A tyrosine on a loop, just past a helix bearing two leucines, is the landmark of this site on an ABC transporter domain-containing protein. Facing it is a helical minibinder of 75 residues. Every structure and binding effect here is inferred by computation, not observed in an experiment.

The target sequence: MLEINNLCSGYRGVQVLNEVSLNVPKGEIITLIGANGAGKTTMMRTLSGTVETMSGTILFQGKPIEFRPTHYRVEKGLIHCPEGRELFPNMTVEENLLLGAYTIKTKDKIRENFEKVYNVFPRLYERKSQRAGTLSGGEQQMCAIGRGVMADPKLLILDEPSLGLSPKLTEEMFVLIMQINQTLKTTILLVEQKVADTLEIATYGYVLQTGRIVAEGPAAELKNNSIIHKAYLGI

The starting binder: MDIWDIYDMEQGKFNEEKVDQASEGFLKDLLEFFKQLKKLDEEYYEETDDEDYKEKFKREVEIFKKGIELIESKL

Co-folded model of the target and the binder:
Amino acid sequence: MLEINNLCSGYRGVQVLNEVSLNVPKGEIITLIGANGAGKTTMMRTLSGTVETMSGTILFQGKPIEFRPTHYRVEKGLIHCPEGRELFPNMTVEENLLLGAYTIKTKDKIRENFEKVYNVFPRLYERKSQRAGTLSGGEQQMCAIGRGVMADPKLLILDEPSLGLSPKLTEEMFVLIMQINQTLKTTILLVEQKVADTLEIATYGYVLQTGRIVAEGPAAELKNNSIIHKAYLGI
Amino acid sequence: MDIWDIYDMEQGKFNEEKVDQASEGFLKDLLEFFKQLKKLDEEYYEETDDEDYKEKFKREVEIFKKGIELIESKL
């Protein structure tokens, strides 16, 4: 689905990402782990097309995209759910979800996408007529992810979806992310700072530190790797 | 109120009667949404070299501009 090879990118001649390589196979949940300042935001902006690729390649569905405009990548199904994406508080849950489908041209396809979202997020269906501003923080984050699903993604990039959630809501959120992947077969790149629950649902992970991949492996091995514990815990 | 009752995506038209019936809070949120879409399409217009996409984004910008003006006139 996504293949990144020796990617270098940054701002105004300052390189932030240094020869980053990673793979997101079709139908899998892959995680990119890193602390603030590791380069996660620059990675997301480079994939979205708002930060220029200095060198390396980005293949999306087998086609180079590193020099394609942002609208091309979105149209091809590269969908980024950014950190802290705010809902429209005076619109209902259903109205906020519908806004995610603004590029979808037919009512039949929009209806199909609503069915997908409500199948995975039954709590959103229960509250579909409720104003988004009255939802809990966890429910608002579920609605924001559901809005991303309404865009019919080929690759869904989730940017710190557990940020600010209680441990219980974080667990519920990761169960729902796994259900999106398993029920809808959506390919997911899960970008997170704190890792324990993330590695329970991902199949493979990458640790980003100071613009470089410093560790990678199957999620089960990554949990138990002492080098990764040292890098992840900040020594 | 369903946002797509107000804006017909297939025809690129606003239903002025539905806009008149909507609450002030809903219209403020809808206004912000259309401002974001207009800004996004303006950025896409500048970014693309494809003539068909340039025409598409230009047309969409004008549609959202008319919708913004309509909503602002009701607030």

Each round makes substitutions in the parent, the best binder so far, and compares the variant with it.

## Round 1: I3W

Ile3, in the binder's first helix, rests on the target's Leu98 and Leu99. Does the I3W variant hold on more tightly? Seemingly not; its predicted grip stays similar, and the parent remains. Tryptophan covers the same leucines, so its extra bulk apparently adds little.

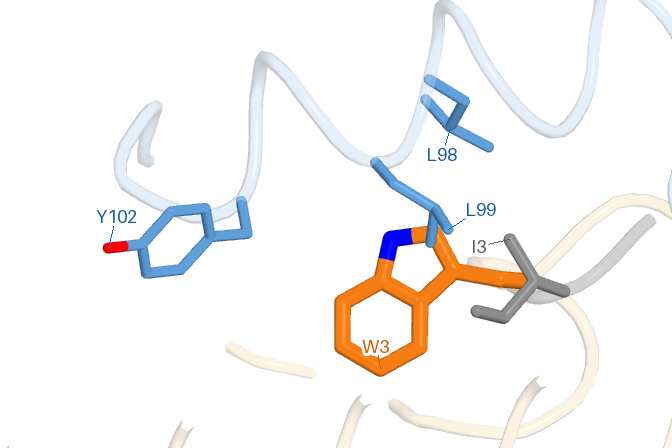
I3W by the target's Leu98, Leu99 and Tyr102, with the old side chain gray, the new one orange and target residues blue. Dashes in these pictures mark polar contacts in a single prediction; the discussion ignores those that don't recur across predictions.

## Round 2: E47R

Glu47, in the binder's third helix, lies against the target's Pro69 and Thr70, hydrogen bonding to the latter's backbone and side chain. Does E47R reduce affinity? No, predicted affinity is about level, and the parent stays.

The binder shifts. Arg47 bonds to the backbone of the target's Gly49 and meets Thr50 and Glu52, while binder Tyr44 and Thr48 leave the target's His71. The gains and losses may simply cancel.

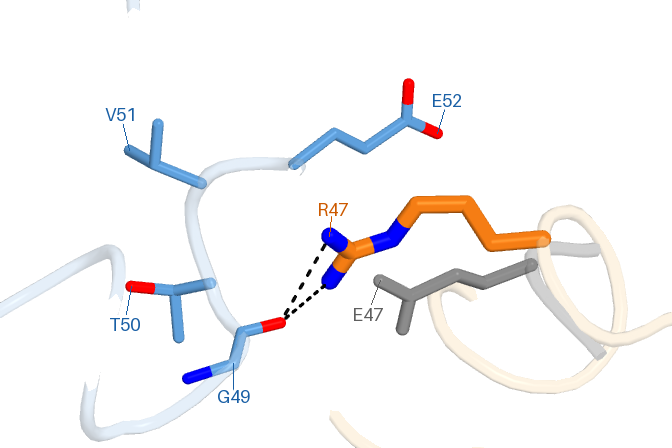
E47R near the target's Gly49, Thr50 and Glu52, with the old binder laid onto the new pose.

## Round 3: W4R+L30F+E47G

Binder Trp4 contacts the target's Leu98, Leu30 contacts its Met91, and Glu47 bonds to its Thr70. Does W4R+L30F+E47G outperform the parent? No, it is predicted to underperform, with no reliable placement on the target. Two hydrophobic contacts are altered and a hydrogen-bonding side chain is removed, so blame cannot be assigned.

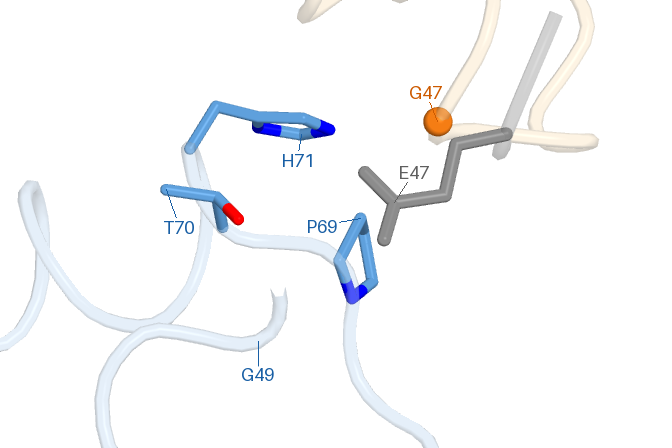
E47G beside the target's Pro69, Thr70 and His71.

## Round 4: F33G

Phe33, in the binder's third helix, bridges the target's Phe88 and Leu99. What's the likely effect of F33G? A predicted loss in binding, with the docking left uncertain. Glycine probably leaves a hole in the hydrophobic contact, and it also tends to loosen helices.

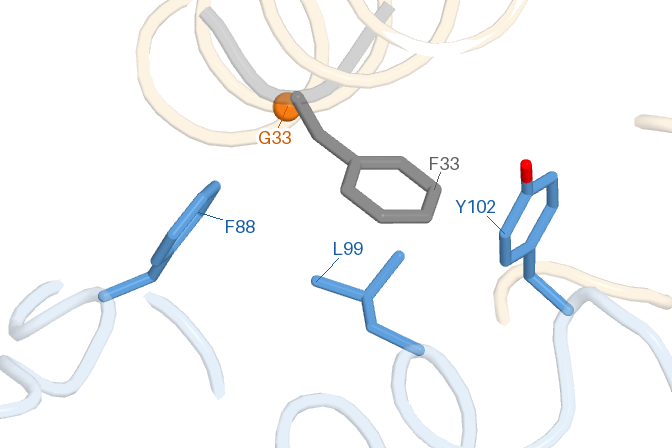
F33G among the target's Phe88, Leu99 and Tyr102.

## Round 5: L40F

Further along that helix, Leu40 only grazes the target's Tyr102. Does L40F tighten the hold? Seemingly not; the predicted grip loosens greatly, and no convincing complex emerges. So light a contact does not explain this, though a rigid ring may not fit where leucine does.

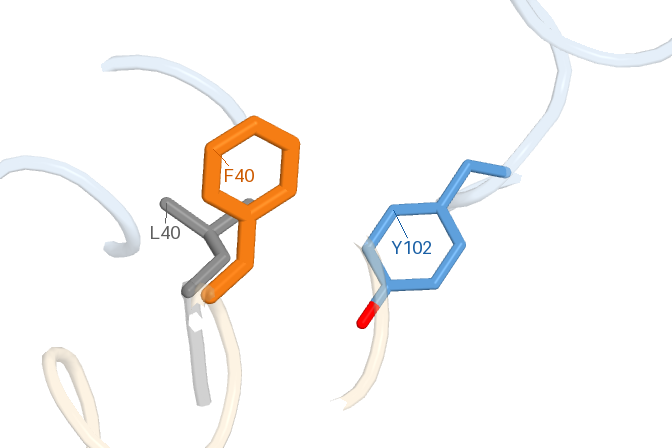
L40F near the target's Tyr102.

## Round 6: Y44T

Binder Tyr44 leans on the target's Thr70 and His71. Does Y44T reduce affinity? Yes, the prediction is weaker binding, without a well-defined pose. Threonine keeps a hydroxyl but likely lacks the ring's reach and flat surface.

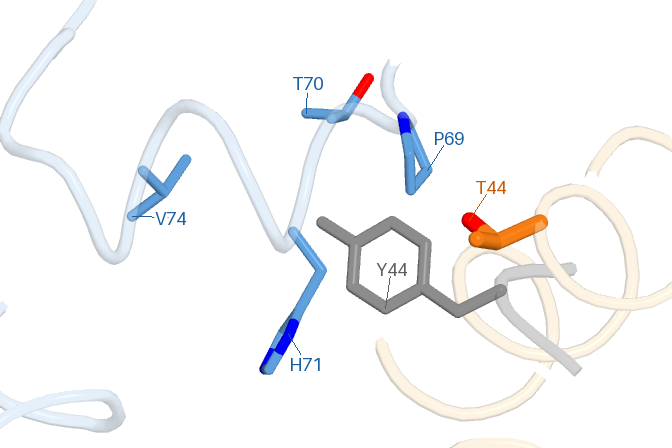
Y44T beside the target's Pro69, Thr70, His71 and Val74.

## Round 7: E32F

Glu32, in the binder's third helix, lies along the target's Phe88. Does E32F outperform the parent? No, it is predicted to bind far worse, and its position becomes uncertain. Pairing two rings sounds attractive, but this spot may need a slim, flexible side chain whose tip can stay in water.

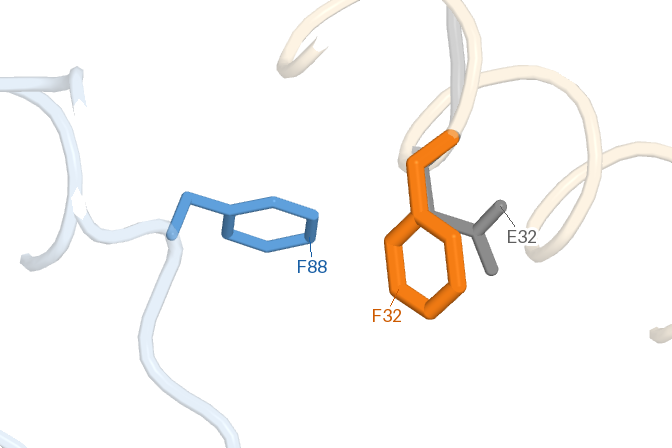
E32F next to the target's Phe88.

## Round 8: F14L

Phe14 sits in a binder loop and makes no lasting contact with the target. What's the likely effect of F14L? A gain in predicted binding, making this variant the parent. Leu14 also stays clear of the target, so contacts give no explanation; it may suit the binder's own packing better.

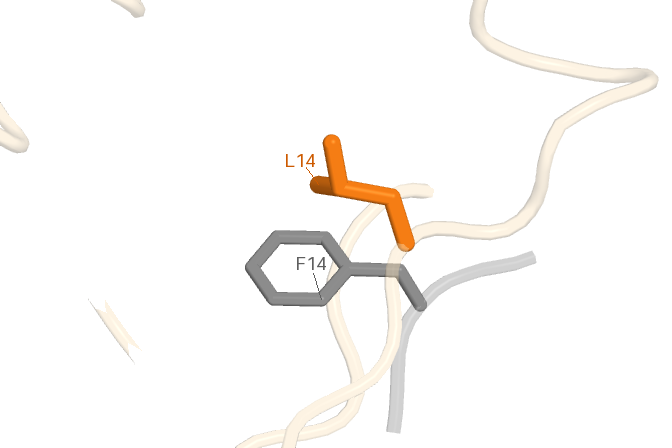
F14L, with no target residue close enough to draw.

## Round 9: Q11R

Gln11, in the binder's first helix, has no regular partner on the target. Does Q11R strengthen the grip? Seemingly not; the modelled grip is similar, and the parent is unchanged. Arginine finds no partner either, which probably leaves its charge little to do.

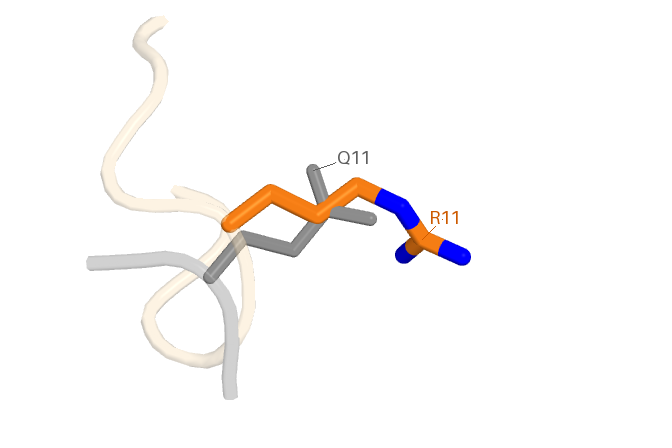
Q11R, with no target residue within drawing range.

## Round 10: Q11R+D41H+R59K

Binder Gln11, Asp41 (third helix) and Arg59 (fourth helix) all lack steady target contacts. Does Q11R+D41H+R59K reduce affinity? No, it raises predicted affinity, and all three substitutions carry forward.

His41 brushes the target's Tyr102, Arg11 and Lys59 stay out of contact, and binder Thr48 loses its hydrogen bond and packing with the target's His71. These changes hardly account for the gain. Q11R did little alone, so the other substitutions or the combination probably matter.

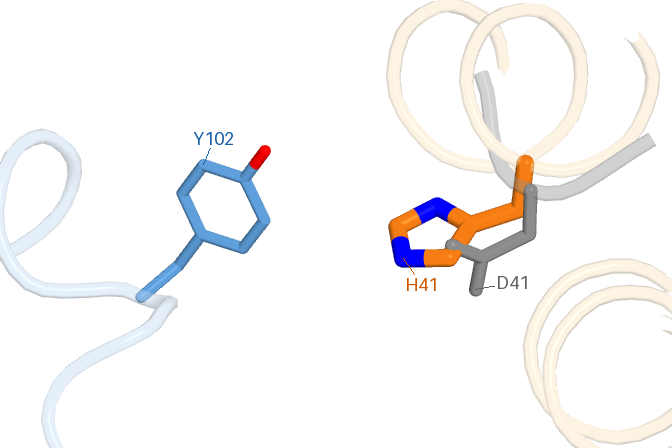
D41H near the target's Tyr102.

## Round 11: M1Y+F33N+E47I

The backbone of binder Met1 hydrogen bonds to the target's Glu95. Phe33 now touches the target's Phe88, Leu99 and Tyr102, and Glu47 bonds to its Thr70. Does M1Y+F33N+E47I beat the parent? No, predicted binding falls far short, with no trustworthy pose.

Asparagine brings polarity to a greasy patch, and isoleucine cannot supply glutamate's hydrogen bond. Either could hurt, but no substitution is isolated here.

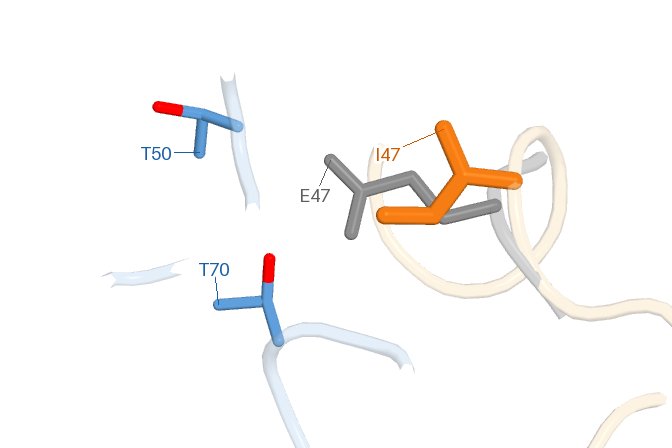
E47I near the target's Thr50 and Thr70, with the variant laid onto the earlier design's pose.

## Round 12: Y44V

Binder Tyr44 still rests on the target's Thr70 and His71. What's the likely effect of Y44V? A large loss in predicted binding.

The binder moves, leaving Val44 against the target's Pro69 and breaking Glu47's bond to target Thr70. Binder Leu40 reaches that threonine and Lys56 forms a salt bridge with the target's Glu75, to no avail. Like threonine, valine is short and branched near the backbone, suggesting that this position needs more reach.

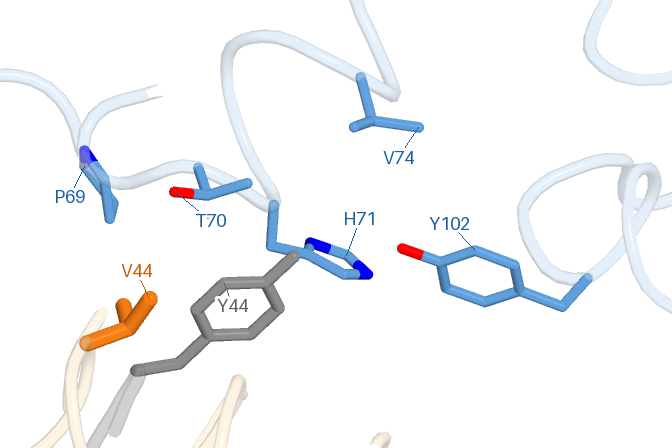
Y44V with the target's Pro69, Thr70, His71, Val74 and Tyr102.

## Round 13: L14F

Leu14, in its binder loop, remains away from the target. Does L14F, which restores the original residue, hold on more tightly? Seemingly not; the predicted grip loosens. Phe14 makes no steady contact, and although binder Lys56 pairs with the target's Glu75, leucine is again preferred, presumably for reasons within the binder.

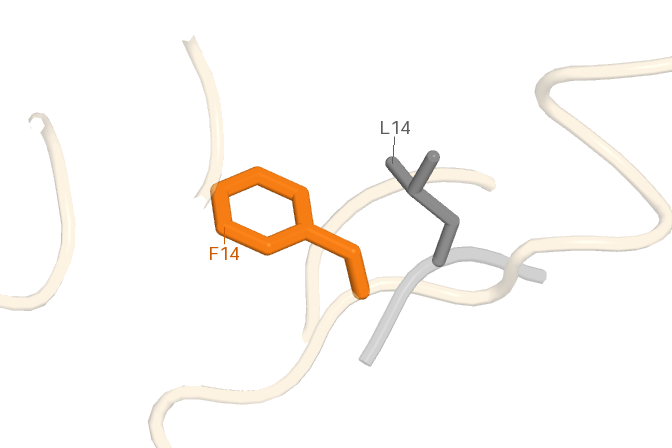
L14F, with no target residue near enough to show.

## Round 14: I3L+F26I+E47K

Binder Ile3 touches the target's Leu99, Phe26 covers its Met91 and Glu95, and Glu47 bonds to its Thr70. Does I3L+F26I+E47K reduce affinity? Yes, it lowers predicted affinity.

Leu3 spreads across the target's Met91, Glu95, Leu98 and Leu99, but Ile26 only skims Asn90 and Met91, and Lys47 merely brushes Pro69. Binder Asp2 also approaches the target's like-charged Glu95. Weaker anchors and repulsion may outweigh the added packing, though the effects cannot be separated.

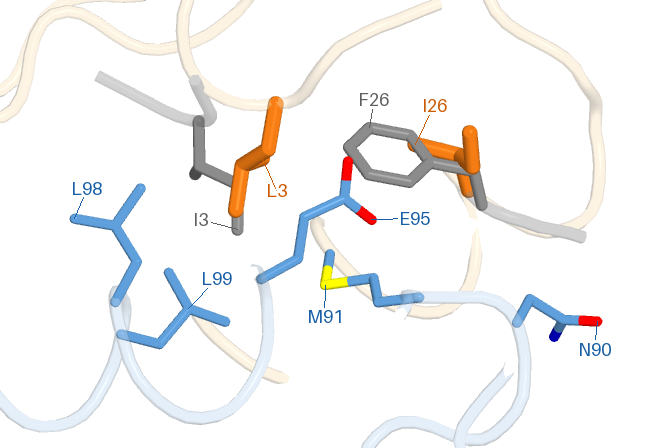
I3L and F26I by the target's Asn90, Met91, Glu95, Leu98 and Leu99.

## Round 15: D2A

Asp2, just before the binder's first helix, lightly touches the target's Leu98. Does D2A outperform the parent? No, it underperforms in the prediction. Ala2 makes only faint contact with the target's Glu95. Aspartate often caps the start of a helix, and losing that support could be the cost.

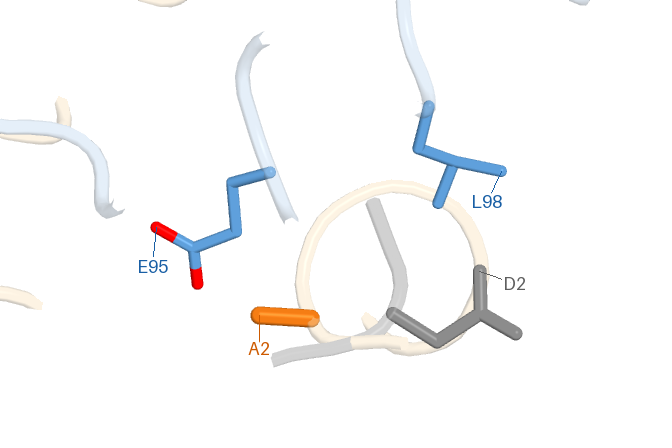
D2A near the target's Glu95 and Leu98.

## Round 16: D2V

Binder Asp2, still grazing the target's Leu98, now gives way to a larger hydrophobic residue. What's the likely effect of D2V? A loss in computed binding. Val2 just reaches the target's Glu95 and Leu98. Neither valine nor alanine has a side chain that can cap a helix, which fits the same explanation.

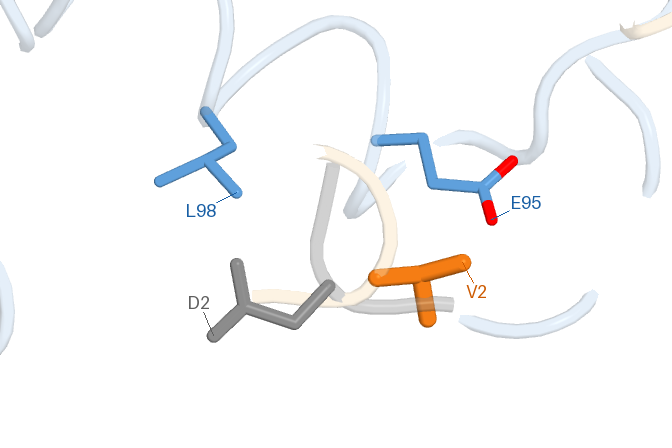
D2V beside the target's Glu95 and Leu98.

## Round 17: M1Y+L37M+T48H

Binder Met1 bonds through its backbone to the target's Glu95, Leu37 sits against its Tyr102, and Thr48, in a loop, grazes its His71. Does M1Y+L37M+T48H grip more tightly? Seemingly not; the predicted hold is far looser.

Tyr1 loses touch with the target, while Met37 stays on Tyr102. His48 meets the target's Pro69 and bonds to His71, and binder Lys56 again pairs with target Glu75. These contacts poorly explain so large a drop. M1Y has featured in two large losses, but never alone.

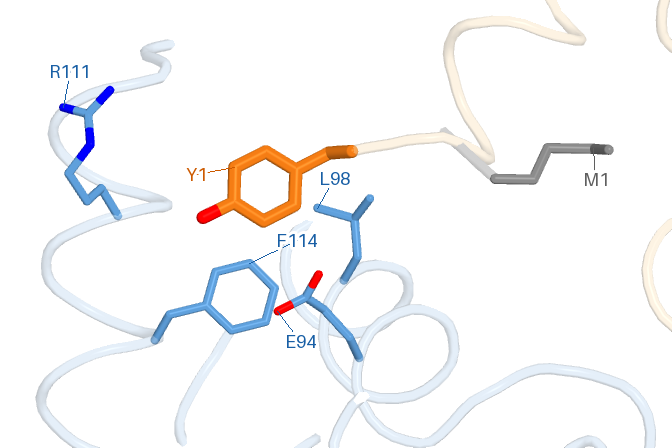
M1Y with the target's Glu94, Leu98, Arg111 and Phe114, the old binder laid onto the new pose.

## Round 18: E10L

Glu10, in the binder's first helix, has no consistent target contact. Does E10L reduce affinity? No, it raises predicted affinity greatly, and the variant becomes the parent.

Leu10 itself only brushes the target's Tyr102, but nearby contacts rearrange. Binder Ile3 trades the target's Leu99 for Glu94, Leu98 and Phe114, while Met1 leaves target Glu95 and Trp4 leaves target Tyr102. Swapping a charge for a helix-friendly hydrophobic side chain may let the first helix settle into a better position.

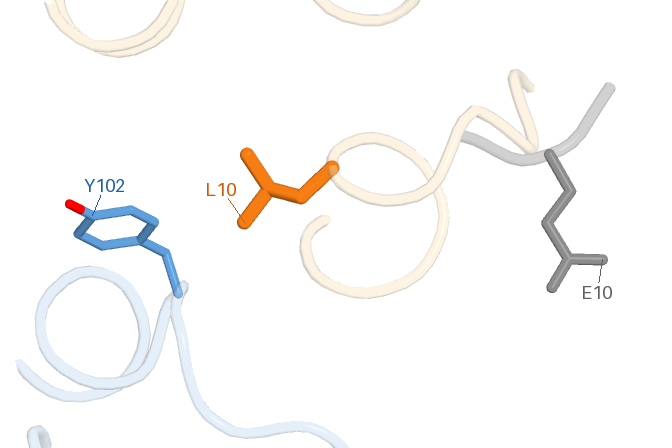
E10L near the target's Tyr102, with the old binder laid onto the new pose.

## What this target wants

The best design carries E10L+Q11R+F14L+D41H+R59K. It is predicted to bind far better than the start, with a confidently modelled interface.

Its sequence: MDIWDIYDMLRGKLNEEKVDQASEGFLKDLLEFFKQLKKLHEEYYEETDDEDYKEKFKKEVEIFKKGIELIESKL

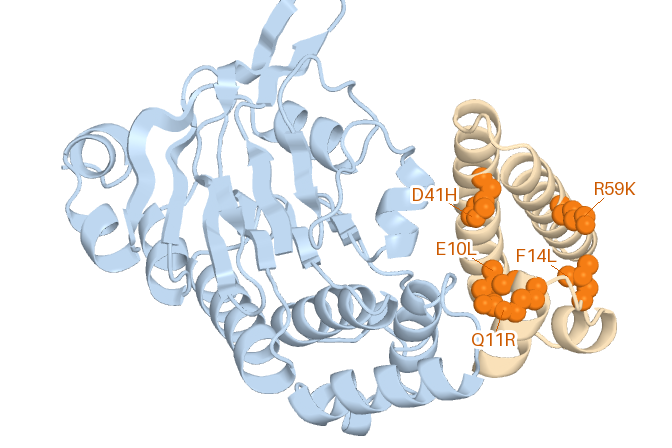
The final complex, with the target pale blue, the binder pale orange and side chains that differ from the start as orange spheres.

The predictions favor a hydrophobic center on the binder's third helix. Phe33 spans the target's Phe88, Leu99 and Tyr102, while binder Phe26 and Leu30 cover target Met91 and binder Leu37 meets target Tyr102. Alongside them, binder Asp29 hydrogen bonds to the target's Asn90, though it was never varied.

Around the target's Thr70 and His71, the models favor a long aromatic side chain at binder position 44. Binder Phe57 and Tyr53 also contact that histidine, with Tyr53 bonding to target Glu75. Position 47 appears to suit a hydrogen-bonding residue, either glutamate or, in a shifted pose, arginine.

In the final model, the first helix adds another hydrophobic contact, with binder Ile3 on the target's Leu98 and Phe114, and Trp4 and Tyr7 against its Lys107 and Ile110. Binder Tyr7 and Arg11 bond to the target backbone at Lys105 and Ile104, respectively.

The predictions also favor leucine at binder positions 10 and 14 and aspartate at 2, although these make little or no target contact. They argue against glycine at 33, short branched residues at 44, and phenylalanine at 32 or 40.